# Designing a minibinder for a Paenibacillus YopX domain protein

The target is a YopX protein domain-containing protein from Paenibacillus.

Target sequence: MKIYINNIQRDVDEGYVIDFVSSYGVGVATYIGEKPAPNKECFVEVDIEGVLRWGEDIEKCSAKLYKIEKLGNLIWIYGTLESLDEDGYAILRIGESIVSLETSGQNFPIGSNIKVKSSNVKLYDVGY

Starting binder: GYIKLKIKADPEEGTYRVSVLAVMRGEAANITAEGKLPNPSKVEDELDVKFPRFNEEGLEKVREIIKVYDPKAAEKIVEKLEKIREEFQ

Modelled complex:
Amino acid sequence: MKIYINNIQRDVDEGYVIDFVSSYGVGVATYIGEKPAPNKECFVEVDIEGVLRWGEDIEKCSAKLYKIEKLGNLIWIYGTLESLDEDGYAILRIGESIVSLETSGQNFPIGSNIKVKSSNVKLYDVGY
Amino acid sequence: GYIKLKIKADPEEGTYRVSVLAVMRGEAANITAEGKLPNPSKVEDELDVKFPRFNEEGLEKVREIIKVYDPKAAEKIVEKLEKIREEFQ
Repeated sequence: MKIYINNIQRDVDEGYVIDFVSSYGVGVATYIGEKPAPNKECFVEVDIEGVLRWGEDIEKCSAKLYKIEKLGNLIWIYGTLESLDEDGYAILRIGESIVSLETSGQNFPIGSNIKVKSSNVKLYDVGY
Repeated sequence: GYIKLKIKADPEEGTYRVSVLAVMRGEAANITAEGKLPNPSKVEDELDVKFPRFNEEGLEKVREIIKVYDPKAAEKIVEKLEKIREEFQ
């Protein structure tokens, strides 16, 4: 996912809590690793850390949307459920990007439009 | 890129299950394996680990962890991951 880092809020043990803008909207996440340059574009891979519960953290969405919304330190990510394995690893499709999820409970059908809430989003450098 | 690795073992049944999720350049692949434990008393029941890079170091760590449960599965999974990594580049 291409993002623009507006601000580095604070340092944490695993990296940096940042405010970012994407073509899908505004978010907050932890950038893993070395301090990123603020006020620049970069490319990241997105993971939501922690076990997300179907019907609680993951809800059906009535419309097909590719969107990120920020509500304080909580974000909602809108997309389609692209894949899910027996062990609860899921892929949320958001436009040309993906978000990896770990899930628990009774899932929705593959291809469902969903929204996922989290305060625990991790961003990884693409490794260039 | 990154790797997520989950292993569940059942010492009473003497079985295990491995799930690997590899992510690179906006693409993902999932690899699963299951089998019998050669030594059920020597393994942890659950393991959940993330490697922050899908590279040679990450693959070697994946091999070493899975090898504790099943050496043949470790080699097969790493071979598949190496092919996937080449495809994603």

All structures and outcomes here come from computation, and none was measured in an experiment.

1. What do K6E in the binder's first strand and D48A in its fourth do together? The mutant ranks lower than the starting design, which remains the reference, meaning the best design so far. Binder Lys6 had a salt bridge to target Glu102, a hydrogen bond to the target's Asp87 backbone and contact with its Tyr89. Glutamate is probably repelled here, but the mutant cannot be placed reliably, and the two changes cannot be separated.

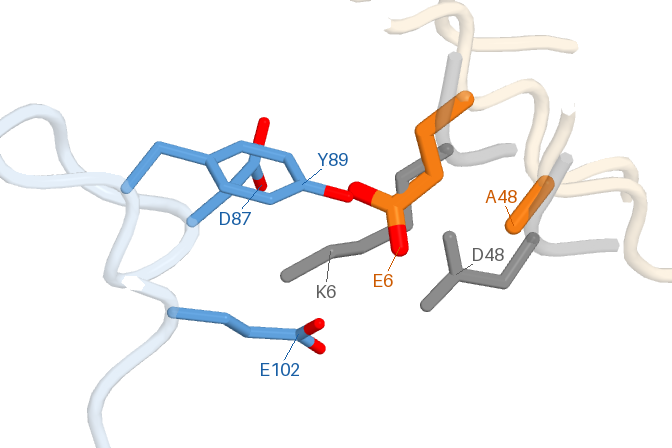
K6E and D48A near target Asp87, Tyr89 and Glu102, with old side chains in gray, new ones in orange and target residues in blue. Dashes in these pictures mark polar contacts in a single prediction; a bond that most other predictions lack is treated as absent in the text.

2. How does the binder respond to the strand changes Y2K, L21D and M24K? Predicted binding is far weaker. Binder Tyr2 lay against target Glu45, Asp47 and Tyr124, Leu21 rested on target Tyr89, and Met24 only grazed target Glu45. No dependable pose emerges, but replacing a ring and a hydrophobic side chain with charges probably spoils that packing.

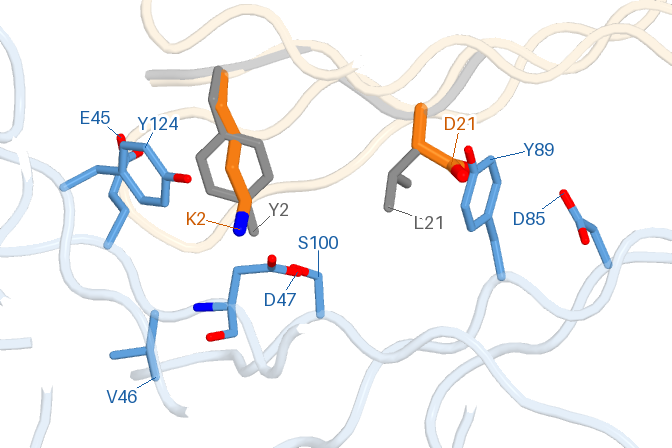
Y2K and L21D, laid onto the earlier design's pose, near target Glu45, Asp47, Tyr89 and Tyr124.

3. What about K4N and S19Y in the strands, with G26M in a loop? This combination ranks lower, and its position on the target is uncertain. Asparagine cannot keep binder Lys4's salt bridge to target Asp47, and tyrosine may be too bulky where binder Ser19 hydrogen-bonded to target Asp85 and Asp87. Binder Gly26 had little contact to lose.

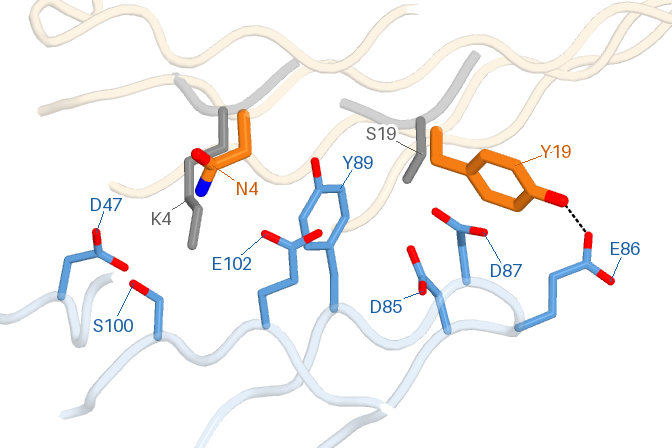
S19Y and K4N with target Asp47, Asp85, Asp87 and Tyr89.

4. Does N30T, in the third strand, make a difference? The modelled interface improves, and this mutant becomes the reference. Binder Thr30 sits against target Asp85 as asparagine did, but without the hydrogen bond, and binder Arg17 loses its packing with target Glu86. These contacts do not explain the gain, though threonine's preference for strands may contribute.

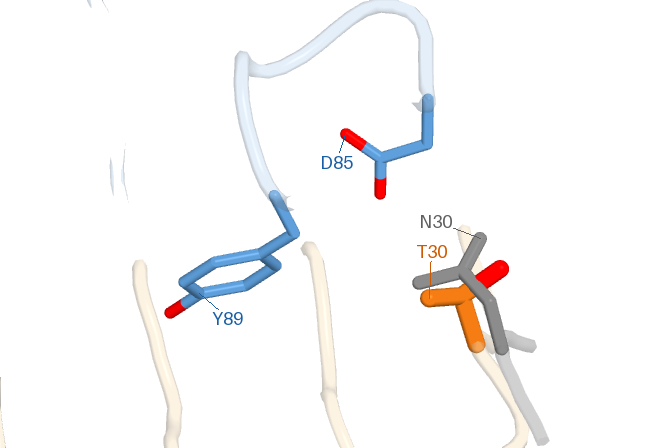
N30T beside target Asp85 and Tyr89.

5. What happens with L21V alone, in the second strand? Predicted binding is weaker. Binder Leu21 leaned on the ring of target Tyr89, and the shorter valine may not reach it as well. That remains an inference, since the mutant has no trustworthy pose.

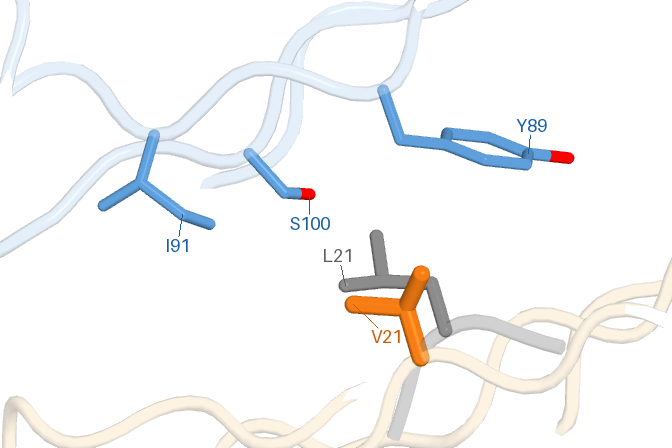
L21V with target Tyr89, Ile91 and Ser100.

6. Where do the strand changes Y2F, E27R and D48H leave the design? It ranks higher, and all three are carried forward. Binder Phe2 gives up tyrosine's hydrogen bonds to target Ser100 and the Val46 backbone, but keeps its ring against target Asp47 and Tyr124 and adds Glu45. Binder His48 removes a negative charge next to target Glu102, while Arg27, like the glutamate before it, only brushes target Ile98. Better ring packing and less repulsion are both plausible causes.

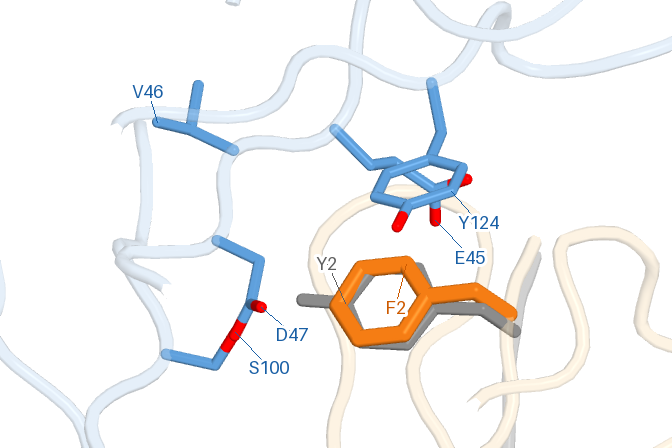
Y2F among target Glu45, Val46, Asp47, Ser100 and Tyr124.

7. What is the effect of F2L, K4P and R17A in the first two strands? The modelled interface deteriorates sharply, leaving no reliable pose. The changes remove binder Phe2's ring, the Lys4 charge that paired with target Asp47, and the Arg17 charge that paired with target Glu86 and Asp87. Proline also tends to disrupt strands, so any of the three could be costly.

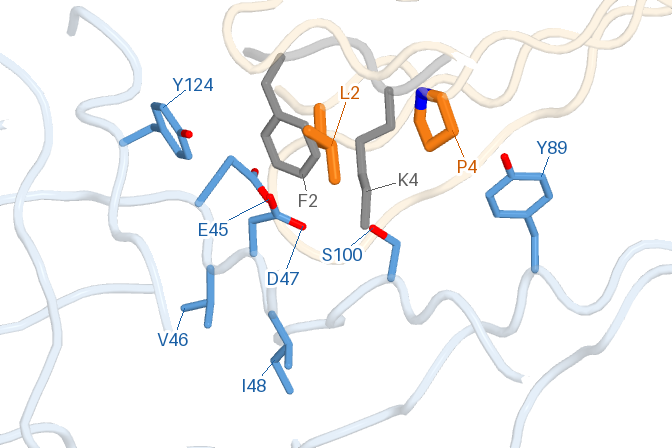
F2L and K4P near target Glu45, Asp47, Tyr89 and Tyr124.

8. How does the loop change G26D fare? Predicted binding is stronger, making this the new reference. Binder Gly26 skimmed target Glu45 and Ile98, whereas Asp26 lies loosely beside target Arg93, Glu96, Ser97 and Ile98. Some contacts elsewhere vanish, including binder Ser19's hydrogen bond to target Asp87. A side chain may steady the loop, but such light contacts offer no clear explanation.

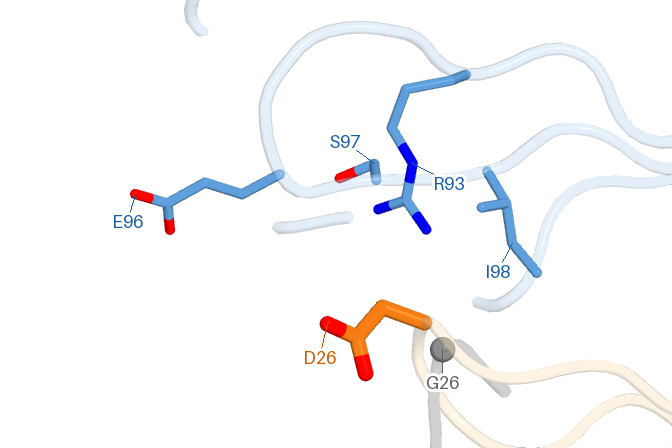
G26D beside target Arg93, Glu96, Ser97 and Ile98.

9. What if L21F puts a ring in the second strand? The mutant ranks lower. Binder Phe21 extends leucine's contact with target Tyr89 to Ile91 and Ser100, and hydrogen bonds appear elsewhere. However, binder Lys4 loses its packing with target Asp47, as do binder Lys6 and Arg17 with target Asp87. The rigid ring may nudge these charged neighbors out of their close fit.

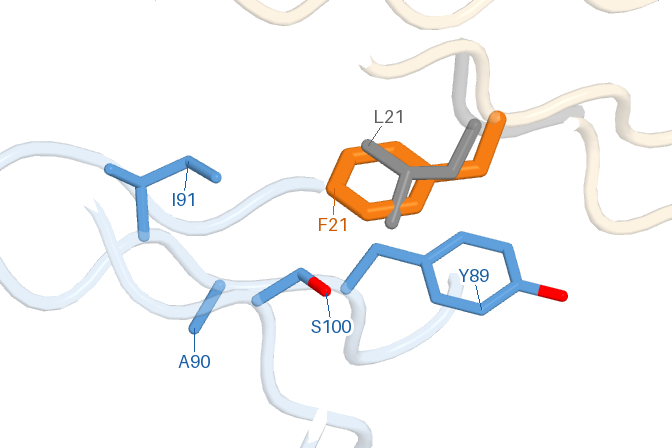
L21F with target Tyr89, Ala90, Ile91 and Ser100.

10. How do F2N in the first strand and A28L in the third play out? Predicted binding is much weaker, and the binder shifts on the target. Its Asn2 hydrogen-bonds to target Tyr89 and Ser100, abandoning the ring's contacts with target Glu45, Asp47 and Tyr124. Binder Lys4 switches from target Asp47 to Asp85 and Asp87. Since binder Leu28 meets target Ile91 just as alanine did, the missing ring is the likelier cause, though leucine's bulk could contribute.

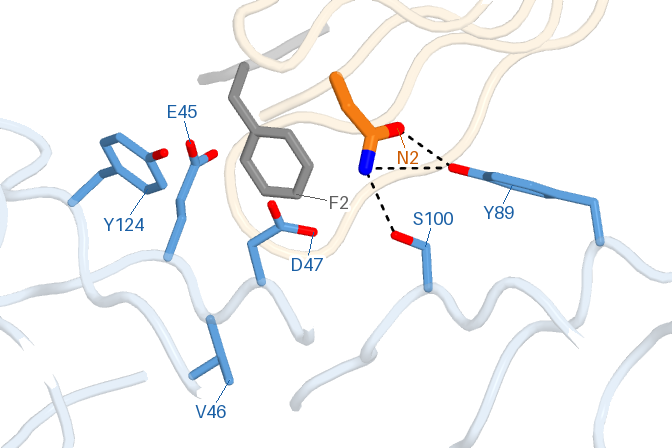
F2N with target Glu45, Asp47, Tyr89, Ser100 and Tyr124.

11. What comes of combining the strand changes S19G, L21I and H48E? The modelled interface deteriorates. Binder Gly19 loses serine's hydrogen bond to target Asp85 and most of its contact with target Asp87 and Tyr89. Binder Glu48 brings a negative charge back beside target Glu102, while Ile21 still rests on target Tyr89. Both the lost bond and the repulsion could matter.

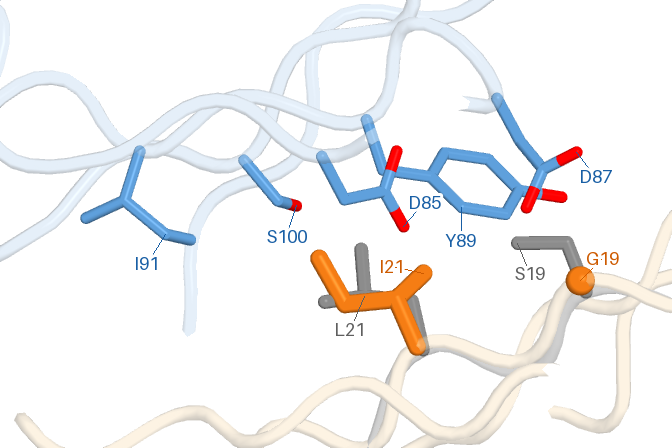
S19G and L21I near target Asp85, Asp87, Tyr89 and Ile91.

12. Does reversing a loop charge with D26R matter? Predicted binding is about the same, so the reference keeps Asp26. Binder Arg26 turns a glancing contact with target Glu96 into a salt bridge, with no net benefit. Since opposite charges do equally well, the earlier gain here may have come simply from replacing glycine.

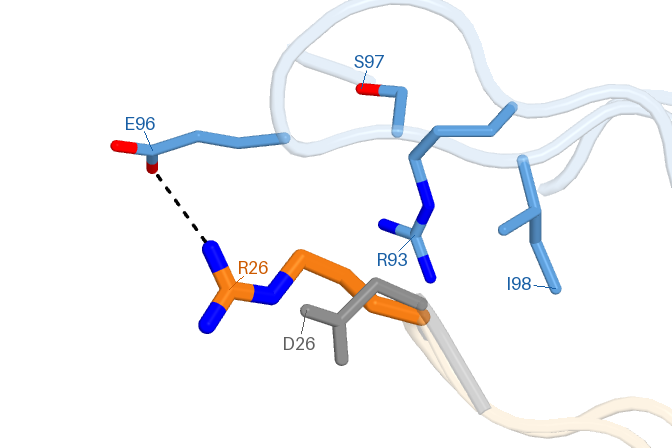
D26R beside target Arg93, Glu96, Ser97 and Ile98.

13. And F54D, in another loop? The ranking hardly moves, and the change is not kept. Neither phenylalanine nor aspartate at binder position 54 makes lasting contact with the target, which probably explains why so large a chemical change is tolerated.

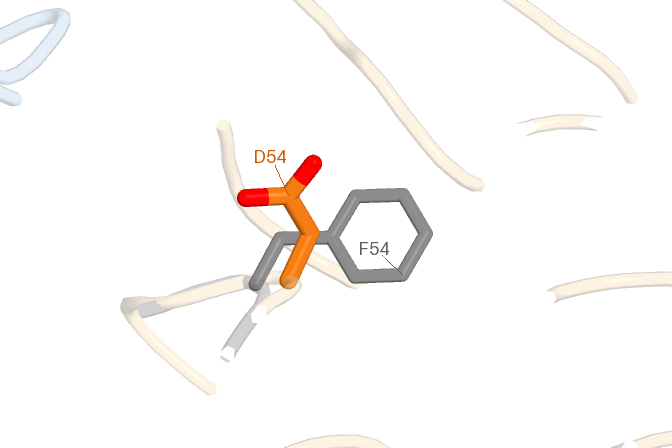
F54D, with no target residue near enough to be drawn.

14. What follows from L21M in the second strand and P52L in a loop? The modelled interface improves, and both enter the reference. Binder Met21 reaches target Ile91 and Ser100 as well as Tyr89. Phenylalanine did too, but flexible methionine may fit with less disturbance. Binder Leu52 loses proline's contact with target Tyr124, which binder Phe51 takes up. The binder's Leu5 backbone gains a hydrogen bond to target Tyr89, while its Lys50 loses bonds to target Asp47 and Tyr124. Either change could be responsible for the gain.

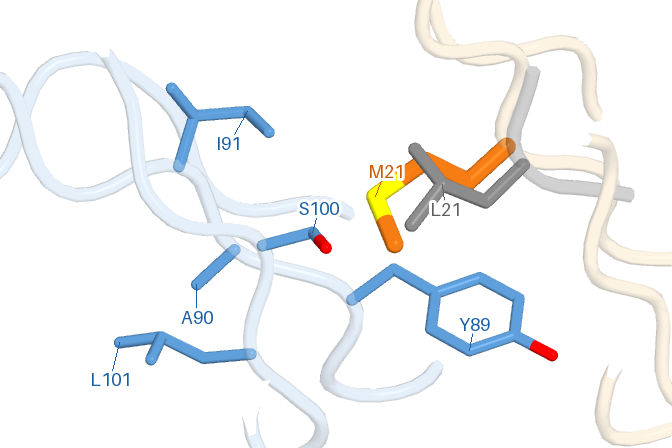
L21M with target Tyr89, Ala90, Ile91, Ser100 and Leu101.

15. What does G1H do at the binder's N-terminus? It ranks lower than the reference. Binder His1 keeps glycine's backbone hydrogen bond to target Glu45 and also bonds to it through its side chain, so the contacts do not account for the drop.

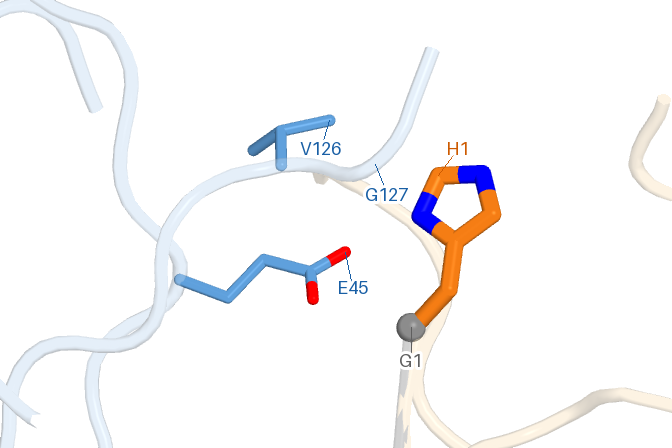
G1H near target Glu45, Val126 and Gly127.

16. How does V20F, in the second strand, compare? Predicted binding is essentially unchanged, and the reference stands. Binder Val20 scarcely met target Tyr89, and Phe20 only skims that residue and target Asp85. Hydrogen bonds are both gained and lost elsewhere, perhaps cancelling out.

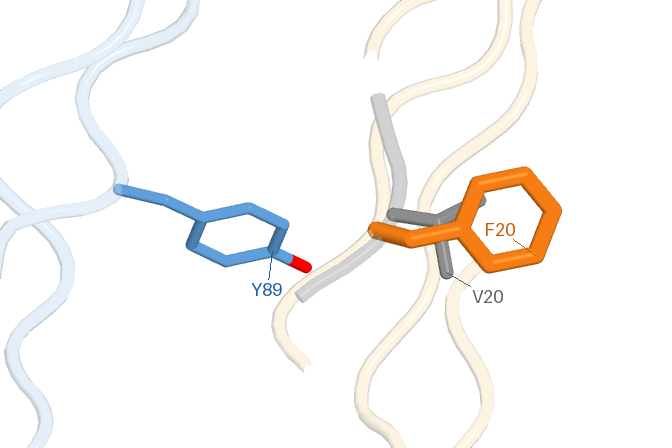
V20F beside target Tyr89.

The best design overall is mutant 14, which ranks far higher than the start and has a confidently predicted interface. It carries Y2F, L21M, G26D, E27R, N30T, D48H and P52L.

Final binder: GFIKLKIKADPEEGTYRVSVMAVMRDRAATITAEGKLPNPSKVEDELHVKFLRFNEEGLEKVREIIKVYDPKAAEKIVEKLEKIREEFQ

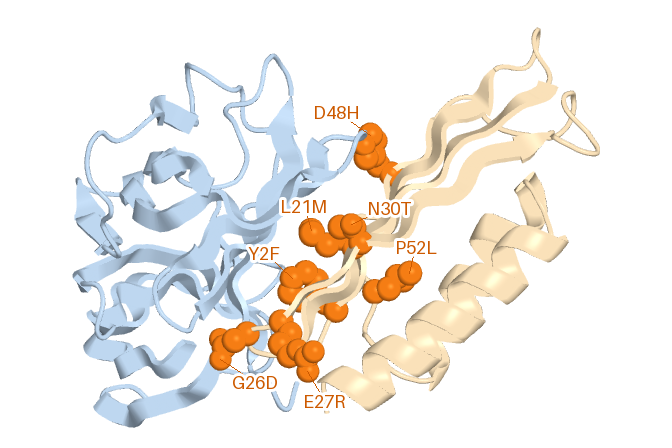
The final complex, with the target in pale blue, the binder in pale orange and side chains that differ from the start as orange spheres.

The predictions favor a binder whose strands combine hydrophobic packing with positive charges facing the target's acidic residues. Binder position 2 appears to want an aromatic ring against target Glu45, Asp47 and Tyr124, with no need for a hydroxyl. At position 21, the best design lays a long, flexible methionine across target Tyr89, Ile91 and Ser100, whereas both valine and phenylalanine rank below leucine.

Around these, binder Lys4 pairs with target Asp47, Lys6 with target Glu102, and Arg17 with target Glu86 and Asp87, while the small, polar Ser19 bonds to target Asp85. Every mutant that replaces one of them ranks lower, though always alongside other changes. Single changes favor threonine over asparagine at binder position 30, and aspartate or arginine over glycine at 26.

The predictions argue against acidic side chains at binder positions 6 and 48 near target Glu102, against polar replacements at 2 and 21, and against proline in the first strand, although this evidence also comes from combined changes. An extra hydrogen bond or salt bridge does not by itself make predicted binding stronger.